The target is a toxin from an Actinomycetes bacterium, possibly just one domain of it: MSTRFNPQPIARGPRRRHQARVQKFSADPVLLAYLDGLAISDSEVPPVVDAVCLAMGVESPRLRFHARRSPYTGATEQPRWWLIDLYGEDRIRSIERDGNRTLPQHGAIRLGRTTTLMTVAHELGHHLVFVLDPLATPAHGRRWVHRFDQAAKKIRALI

The starting design is an 88-residue minibinder: MDREEAREILEAVLRRRYGEDVEVEFEDVDDDEIVAAVADGKRFFYDTDSGFVHRLTEDDEAKPIALAASRNNPNLLDYDDDGNPIPE

Folding the sequences together gives this model.
């Protein structure tokens, strides 16, 4: 995939505590600080996510973008197939019928309409763990840091 | 799903998790698909499109604590404090 884009610098936000925690455990904290300073819009996220997922050999999650001011930086949901493996298909179908909805086969990532490249890498880290390391714990453990670093490197290559 | 139904689902999840007597205080959110609340000194939201209930960390990261389908909670998957679903 030959995706290239020119992300916009942003002012420092209230997420410095999260950034510092991730930088403490990351193999490349300079890269992560750089990505945290770069904004990306909802129209730019899908090709970036698709490019990273293609490079990692995994299916892309469904992407959803919410109001301009989101109560969260991002959220990642387990794939439907992952939940089926854990609970059985009958259980998951029952939940879907009761909620009148269908869970995405390859999971989902929910983001604000404007976010940072570090946030995108962070959520992709969770998605990659679910797909490639499905039994890994804790949620921000060593496997997550590894997948987060991989996603960040793939994103950097697209700039 | 209407907003009142979504609030009832979120309230039921939080009372299941933190006790029937927990005080649940809803917050206004500029998003039609999100219901947000404070309970037990923590912030939560329910994504009405996906069914996931999340707890917000101090850094505004979302950790799933439940997958909830209806206000009658017979079809709910619980998640542990690390955001992993609890097998049945």
């Amino acid at each position: 995939m030959s995706t290239r884009f020119n992300p916009q610098p942003i002012a420092r936000g209230p997420r410095r505590r999260h950034q510092a925690r991730v930088q403490k455990f990351s193999a490349d904290p300079v890269l992560l600080a750089y990505l945290d300073g770069l904004a990306i819009s909802d129209s730019e996220v899908p090709p970036v996510v698709d490019a990273v997922c293609l490079a990692m050999g995994v299916e892309s999650p469904r992407l959803r973008f919410h109001a301009r001011r989101s109560p969260y930086t991002g959220a990642t949901e387990q794939p439907r197939w992952w939940l089926i493996d854990l609970y059985g298909e009958d259980r998951i179908r029952s939940i879907e019928r009761d909620g009148n909805r269908t869970l995405p086969q390859h999971g989902a990532i929910r983001l604000g309409r404007t976010t940072t490249l570090m946030t995108v890498a962070h959520e992709l880290g969770h998605h990659l763990v679910f797909v490639l390391d499905p039994l890994a714990t804790p949620a921000h453990g060593r496997r997550w840091v590894h997948r987060f670093d991989q996603a960040a490197k793939k994103i950097r290559a697209l700039i | 799903m209407d907003r009142e139904e979504a609030r009832e689902i979120l309230e039921a999840v939080l009372r299941r998790r933190y006790g029937e007597d927990v005080e649940v205080e809803f917050e206004d959110v500029d998003d039609d698909e999100i219901v947000a609340a404070v309970a037990d000194g923590k912030r939560f939201f329910y994504d009405t499109d996906s069914g996931f209930v999340h707890r917000l960390t101090e850094d505004d990261e979302a950790k799933p604590i439940a997958l909830a389908a209806s206000r009658n909670n017979p079809n709910l998957l619980d998640y542990d404090d690390d955001g992993n679903p609890i097998p049945e």

The site centers on target residues P71 to Q78. Around them lie helical surfaces bearing H18, Y87 and I95, and a basic patch of R62, R64 and R110. Every structure and binding effect here is computed, and none is measured. Each trial changes the binder and is compared with the parent sequence, the best design up to that point.

Trial 1. Binder F52, in a strand, lies against target E77, and loop residue P85 rests on target W82, L86 and Y87. What do F52W and P85E do together?

Prediction: The variant ranks lower and is set aside. W52 reaches further, to target Q78 and L83, but E85 only grazes Y87, and binder Y79 loses Q78. A charged residue probably suits the hydrophobic patch less than proline, though neither change is isolated.

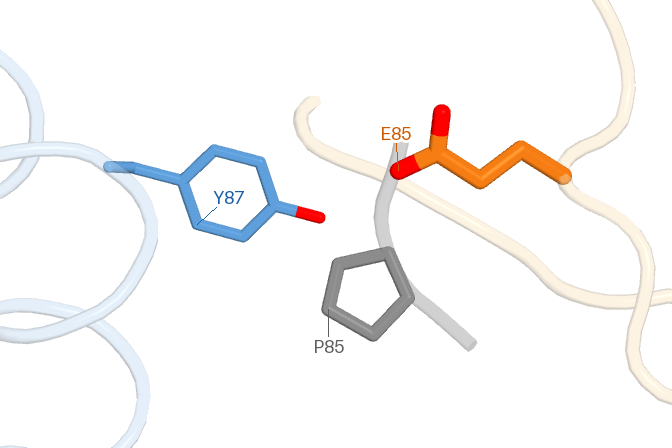
P85E near target Y87, with the old binder overlaid on the new pose; in close-ups the old side chain is gray, the new one orange and target residues blue. Only one of the repeated predictions is pictured each time, with dashes for its possible hydrogen bonds; a bond that most other predictions lack is treated as absent in the text.

Trial 2. Binder E58 forms a salt bridge with target R17, K63 brushes H140, and S70 hydrogen-bonds to D98. How does a variant with E58D, K63N and S70K fare?

Prediction: It is far less likely to bind, by the model, and the parent sequence stays. No reliable pose emerges, so this trial cannot show which change is responsible.

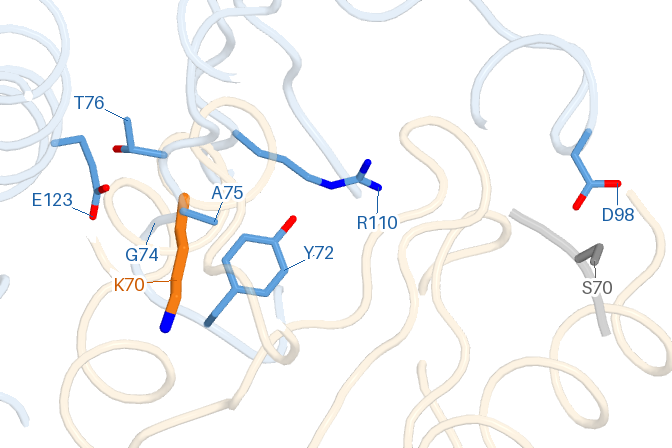
S70K overlaid on the parent's pose, with target residues including Y72, D98 and R110.

Trial 3. Two binder strand residues change: E61 hydrogen-bonds to target H18, and L77 contacts Y87 and I95. What follows from E61Y and L77Y?

Prediction: The pair is predicted to boost binding and enters the parent sequence. Y61 lies against target H18, T73, T119 and H122 and hydrogen-bonds to T119, so its ring plausibly fills space that glutamate left open. Y77 keeps Y87, trading I95 for a hydrogen bond to Q78.

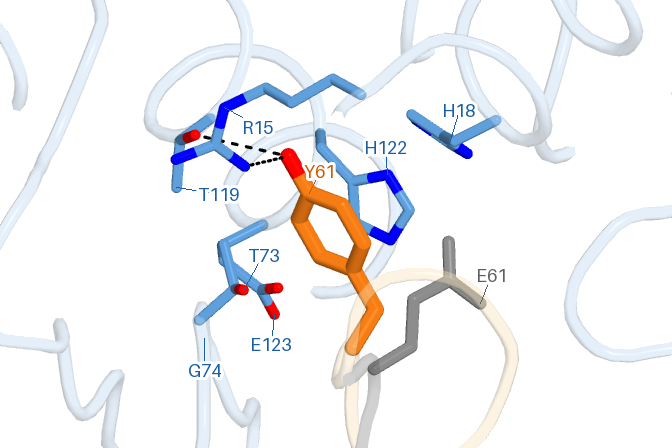
E61Y among target H18, T73, T119 and H122.

Trial 4. Binder Y77 now touches target Y87 and Q78. What if Y77L restores the leucine?

Prediction: The design ranks higher and becomes the parent sequence. L77 regains target I95, and the backbone of binder L76 again bonds to R91. Leucine seems to fit this nonpolar spot better. E61Y is now the only difference from the start, so the earlier gain belongs to it.

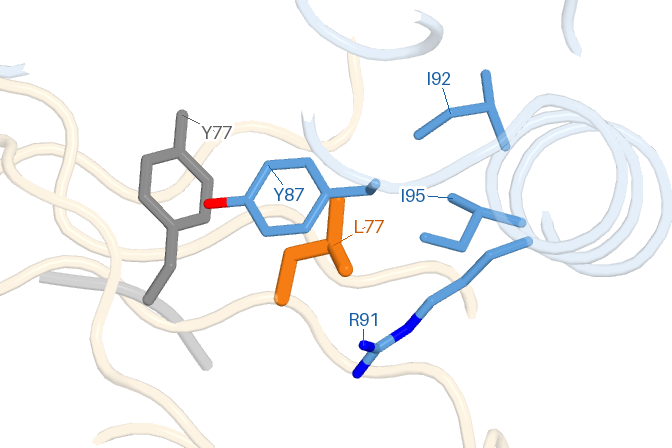
Y77L with target Y87, R91, I92 and I95, the old binder overlaid on the new pose.

Trial 5. Binder S50 hydrogen-bonds to target E77, E58 now pairs with R21, and L77 sits on Y87 and I95. What is the effect of S50G, E58I and L77D?

Prediction: The set is predicted to be very harmful, yields no dependable pose and is dropped. It removes a hydrogen-bonding group and a salt bridge and puts a charge on a hydrophobic patch, any of which could matter.

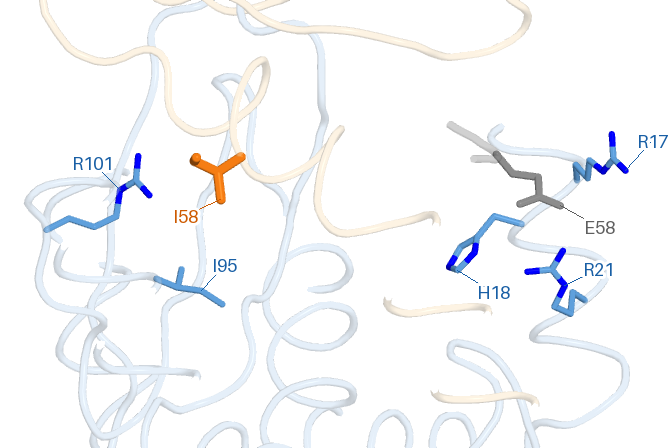
E58I overlaid on the parent's pose, with target residues including R17, H18 and R21.

Trial 6. Binder K63, in a strand, makes only glancing contact with target H140. What does K63N do alone?

Prediction: It is predicted to diminish binding sharply, with no reliable pose, and is not kept. So light a contact does not explain this, though asparagine may suit the strand poorly. This change could account for trial 2 by itself.

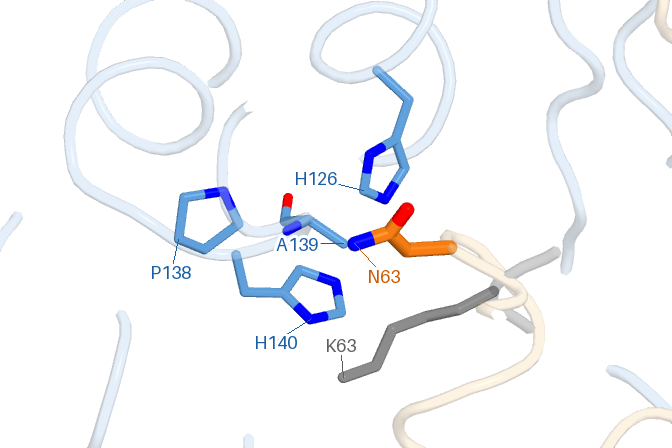
K63N overlaid on the parent's pose, near target H126, P138, A139 and H140.

Trial 7. Binder V53, also in a strand, has no consistent contact with the target. How does V53A compare?

Prediction: It ranks far lower, and the model cannot place it with confidence. Contacts offer no explanation. Valine favors strands and may support the fold that presents its neighbors, so V53 stays.

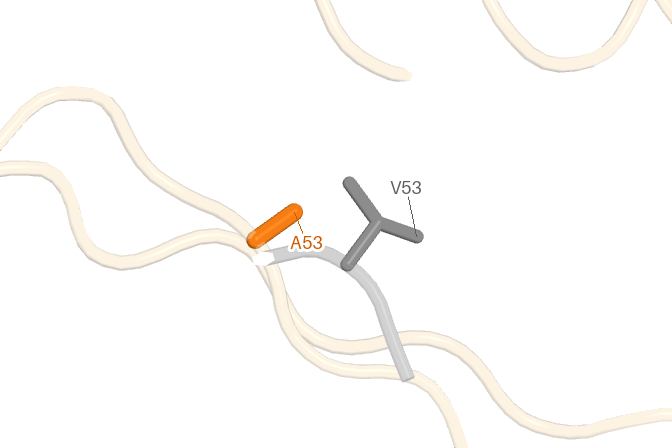
V53A overlaid on the parent's pose, with no target residue near enough to draw.

Trial 8. The backbone of binder loop residue T48 hydrogen-bonds to target R101. What happens with T48Q?

Prediction: The change is predicted to be harmless but brings no gain, so it is not adopted. Binder H54 loses target A75, but Q48 keeps the R101 bond, which presumably depends little on the side chain.

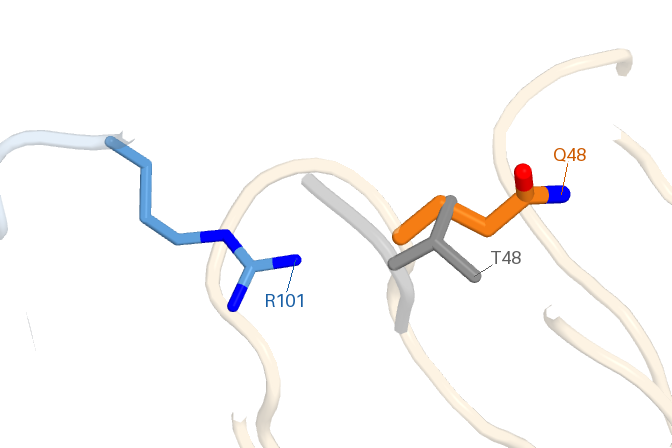
T48Q beside target R101.

Trial 9. Binder S50 bonds to target E77, N75 bonds to S94 and touches I95, and L77 contacts Y87 and I95. Where do S50V, N75G and L77M lead?

Prediction: By the model, the variant is much less likely to bind, and it is discarded without a trustworthy pose. Losing the polar groups at 50 and 75 may contribute, but their effects cannot be separated from the methionine's.

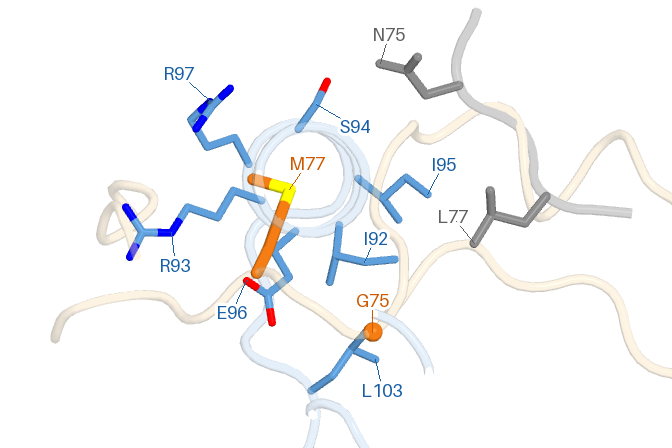
L77M and N75G overlaid on the parent's pose, with target residues including I92, S94 and I95.

Trial 10. Binder T57 skims target H140, E58 pairs with R21, and the backbone of loop residue L76 bonds to R91. What comes of T57D, E58D and L76P?

Prediction: Together they are predicted to be helpful, and all are carried forward. D57 lightly touches target H18, D58 pairs with R17, and P76 keeps the R91 bond while adding contact with I95. Elsewhere, binder A36 gains target P71 and F45 gains A75. Proline may steady its loop, and the acids suit an arginine-rich neighborhood, but the credit cannot be divided.

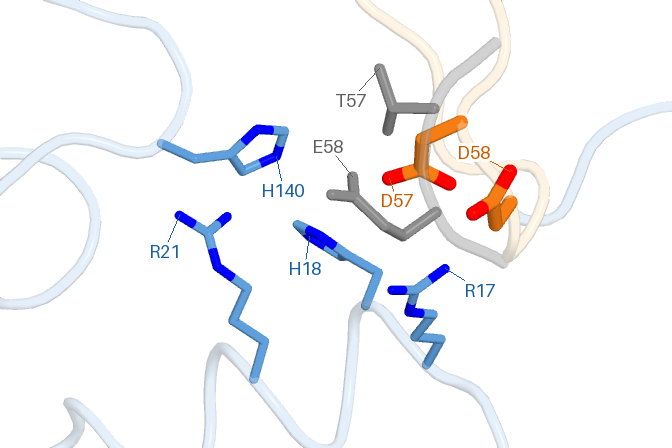
E58D and T57D with target R17, H18, R21 and H140.

Trial 11. Binder M1 grazes target R101, F52 lies on E77, and D60 touches Y72 while pairing backbones with T73. What do M1K, F52Q and D60E do?

Prediction: The variant ranks far lower and is dropped. K1 makes no lasting contact, Q52 keeps target E77 and bonds to Q78, and E60 keeps T73 but loses Y72. Binder I34, A36 and L56 also lose packing at target P71 and Y72. Loosening around that loop is a plausible cause, though no single change is shown to produce it.

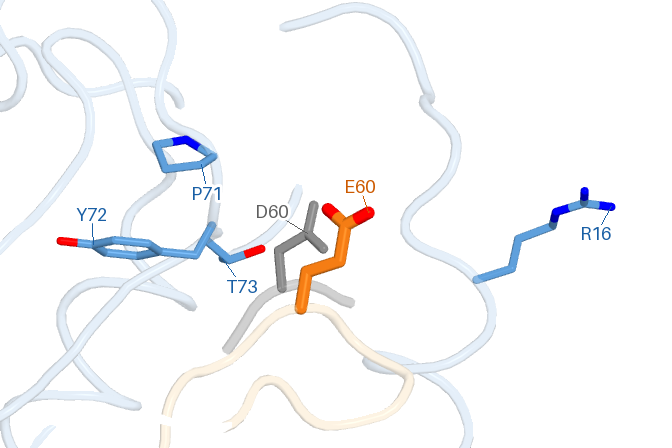
D60E with target R16, P71, Y72 and T73.

Trial 12. Binder Y61 nestles among target H18, T73, T119 and H122. What does Y61E do?

Prediction: It is predicted to diminish binding greatly, so tyrosine stays. E61 still touches target H18 and H122 and hydrogen-bonds to T73 and H122, but it loses T119 and brings its charge near E123. Packing on target P71, Y72 and A75 also recedes. In line with trials 3 and 4, a neutral ring appears to fit here better than an acid.

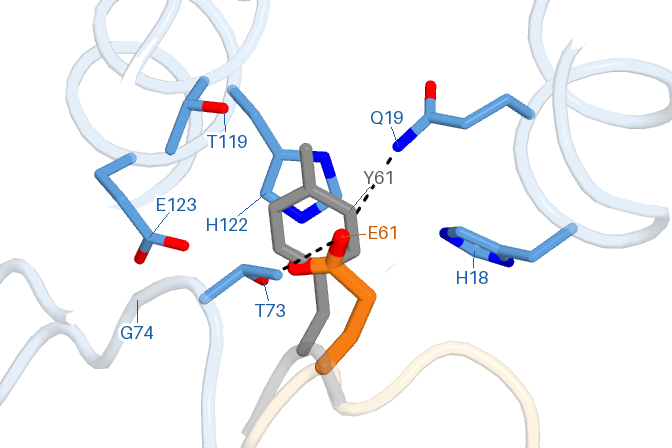
Y61E with target H18, T73, T119, H122 and E123.

Trial 13. In the binder's loops, E33 forms salt bridges with target R64 and R110, while D59 lies against R17 and H18 and bonds to H18 and T73. What is the result of E33D and D59G?

Prediction: The pair is predicted to be harmful and is left out. D33 retains only target R64, and G59 only its backbone bond to T73. Binder A36 and L56 lose target P71. Either shortened residue could be responsible.

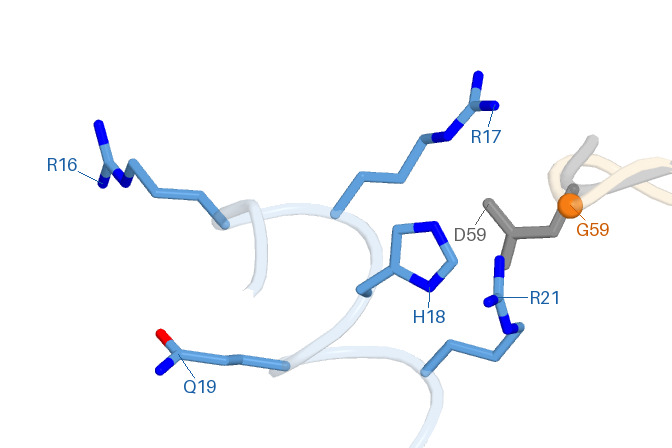
D59G beside target R16, R17, H18, Q19 and R21.

Trial 14. Binder strand residue F45 contacts target Y72 and A75. How does F45W fare?

Prediction: It is less likely to bind, by the model, so F45 remains. W45 touches target H66, S70, P71 and Y72, but binder I34, A36 and R43 lose their hold on P71 and Y72. The larger ring probably crowds out its neighbors.

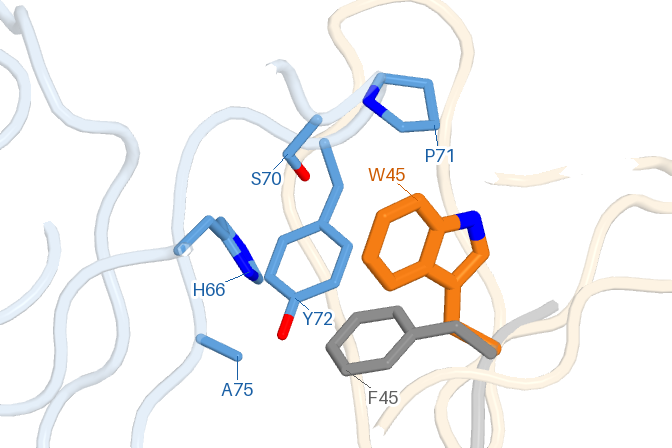
F45W with target H66, S70, P71, Y72 and A75.

Trial 15. Binder loop residue D49 forms salt bridges with target R62 and R64 and a backbone bond to R101. What follows from D49G?

Prediction: It ranks about level with the parent sequence, which is retained. G49 merely brushes target R101. The lost salt bridges may be worth little because water competes for such charges.

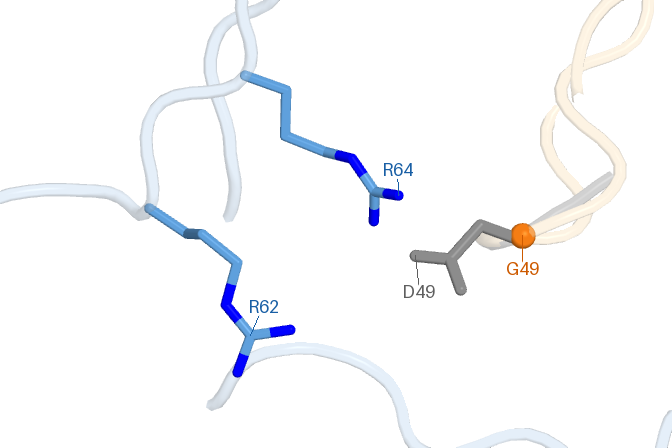
D49G near target R62 and R64.

Trial 16. Binder E33 pairs with target R64 and R110. What does E33D do by itself?

Prediction: It is predicted to leave binding about unchanged and is not adopted. D33 only grazes target R110, so these salt bridges also seem dispensable. That points to D59G as the likelier cause in trial 13.

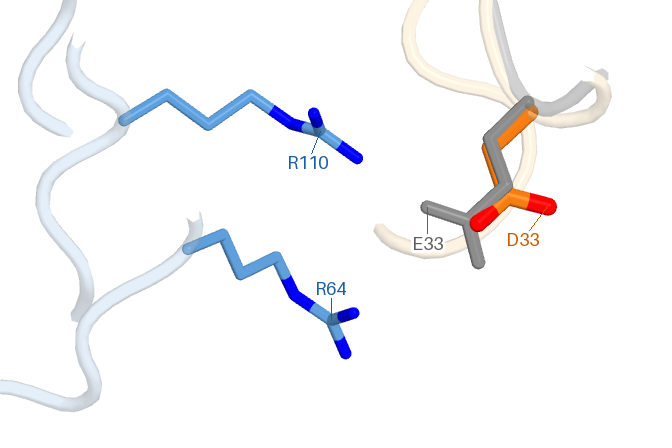
E33D near target R64 and R110.

Trial 17. Binder E33 pairs with target R64 and R110, D60 meets Y72 and T73, and Y61 contacts H18, T73, T119 and H122. What happens with E33D, D60G and Y61E?

Prediction: The variant ranks lower and is set aside. D33 gives up its salt bridges, G60 keeps the backbone pairing with target T73, and E61 holds H18 and H122 but loses T119. Trials 12 and 16 make Y61E the main suspect. The contacts do not clearly explain why the drop is smaller than with Y61E alone.

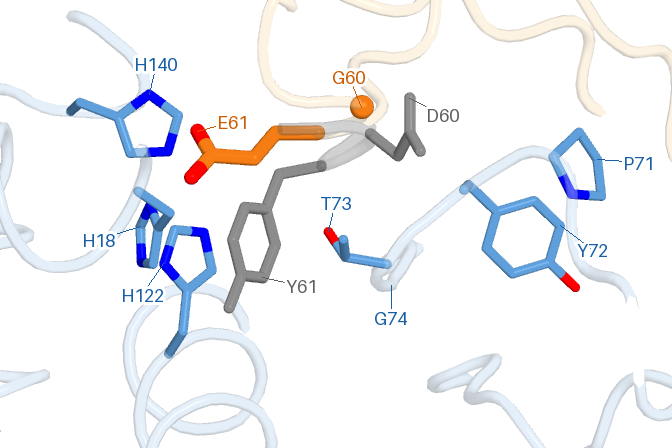
Y61E and D60G with target residues including H18, Y72, T73 and H122.

Trial 18. Binder D47 forms a salt bridge with target R110 near the like-charged E77, D60 meets Y72 and T73, and A69 touches D98. What do D47L, D60G and A69V do?

Prediction: They are predicted to be strongly harmful and are not kept. L47 rests on target E77 and R110, G60 loses Y72, and V69 shifts to I95, G99 and R101. Binder E33 loses R110, and V29 and A36 lose P71. Leucine may sit poorly between charges, but no change is isolated.

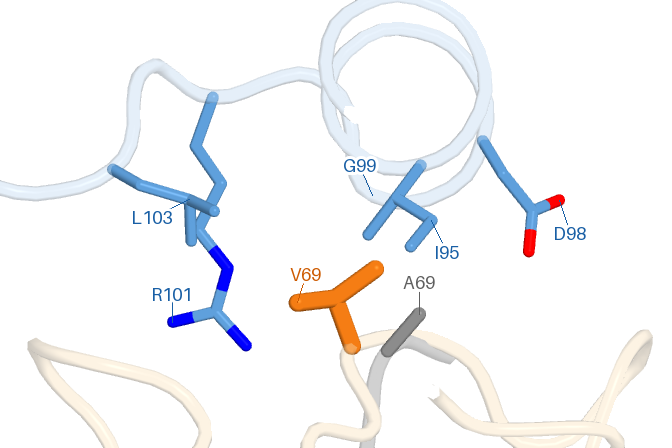
A69V with target I95, D98, G99, R101 and L103.

The best design overall comes from trial 10 and carries T57D, E58D, E61Y and L76P. It ranks far higher than the start, with a confidently predicted interface: MDREEAREILEAVLRRRYGEDVEVEFEDVDDDEIVAAVADGKRFFYDTDSGFVHRLDDDDYAKPIALAASRNNPNPLDYDDDGNPIPE

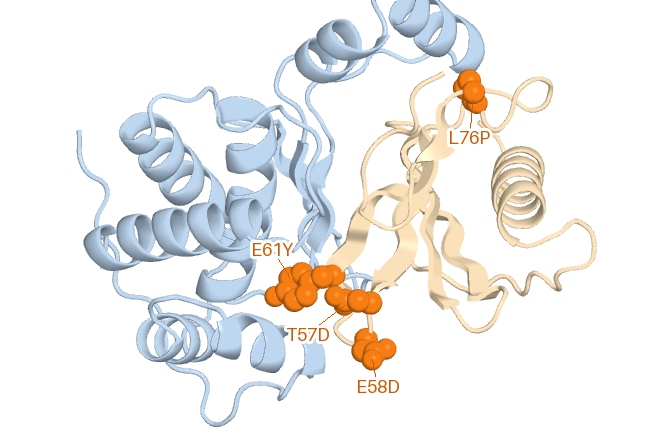
The final complex, with the target pale blue, the binder pale orange and side chains that differ from the start as orange spheres.

The predictions favor a binder that pairs its backbone with target T73 and G74, through positions 60 and 62, and sets tyrosine at 61 against target H18, T119 and H122. They favor close packing on target P71 and Y72 from binder I34, A36, F45 and L56, with phenylalanine preferred to tryptophan at 45. On the hydrophobic surface around target Y87 and I95, leucine at 77 is preferred to tyrosine, and the best design has prolines at 76 and 85, although neither was tested alone. Near target R17 and H18, it has aspartates at 57 to 59, and D59 looks worth keeping.

The salt bridges from binder 33 and 49 appear individually expendable, and 48 tolerates glutamine. The predictions weigh against glutamate at 61, against changes that loosen packing on target P71 and Y72, and against V53A and K63N, which are predicted to be very harmful even though those positions had little or no target contact when tested.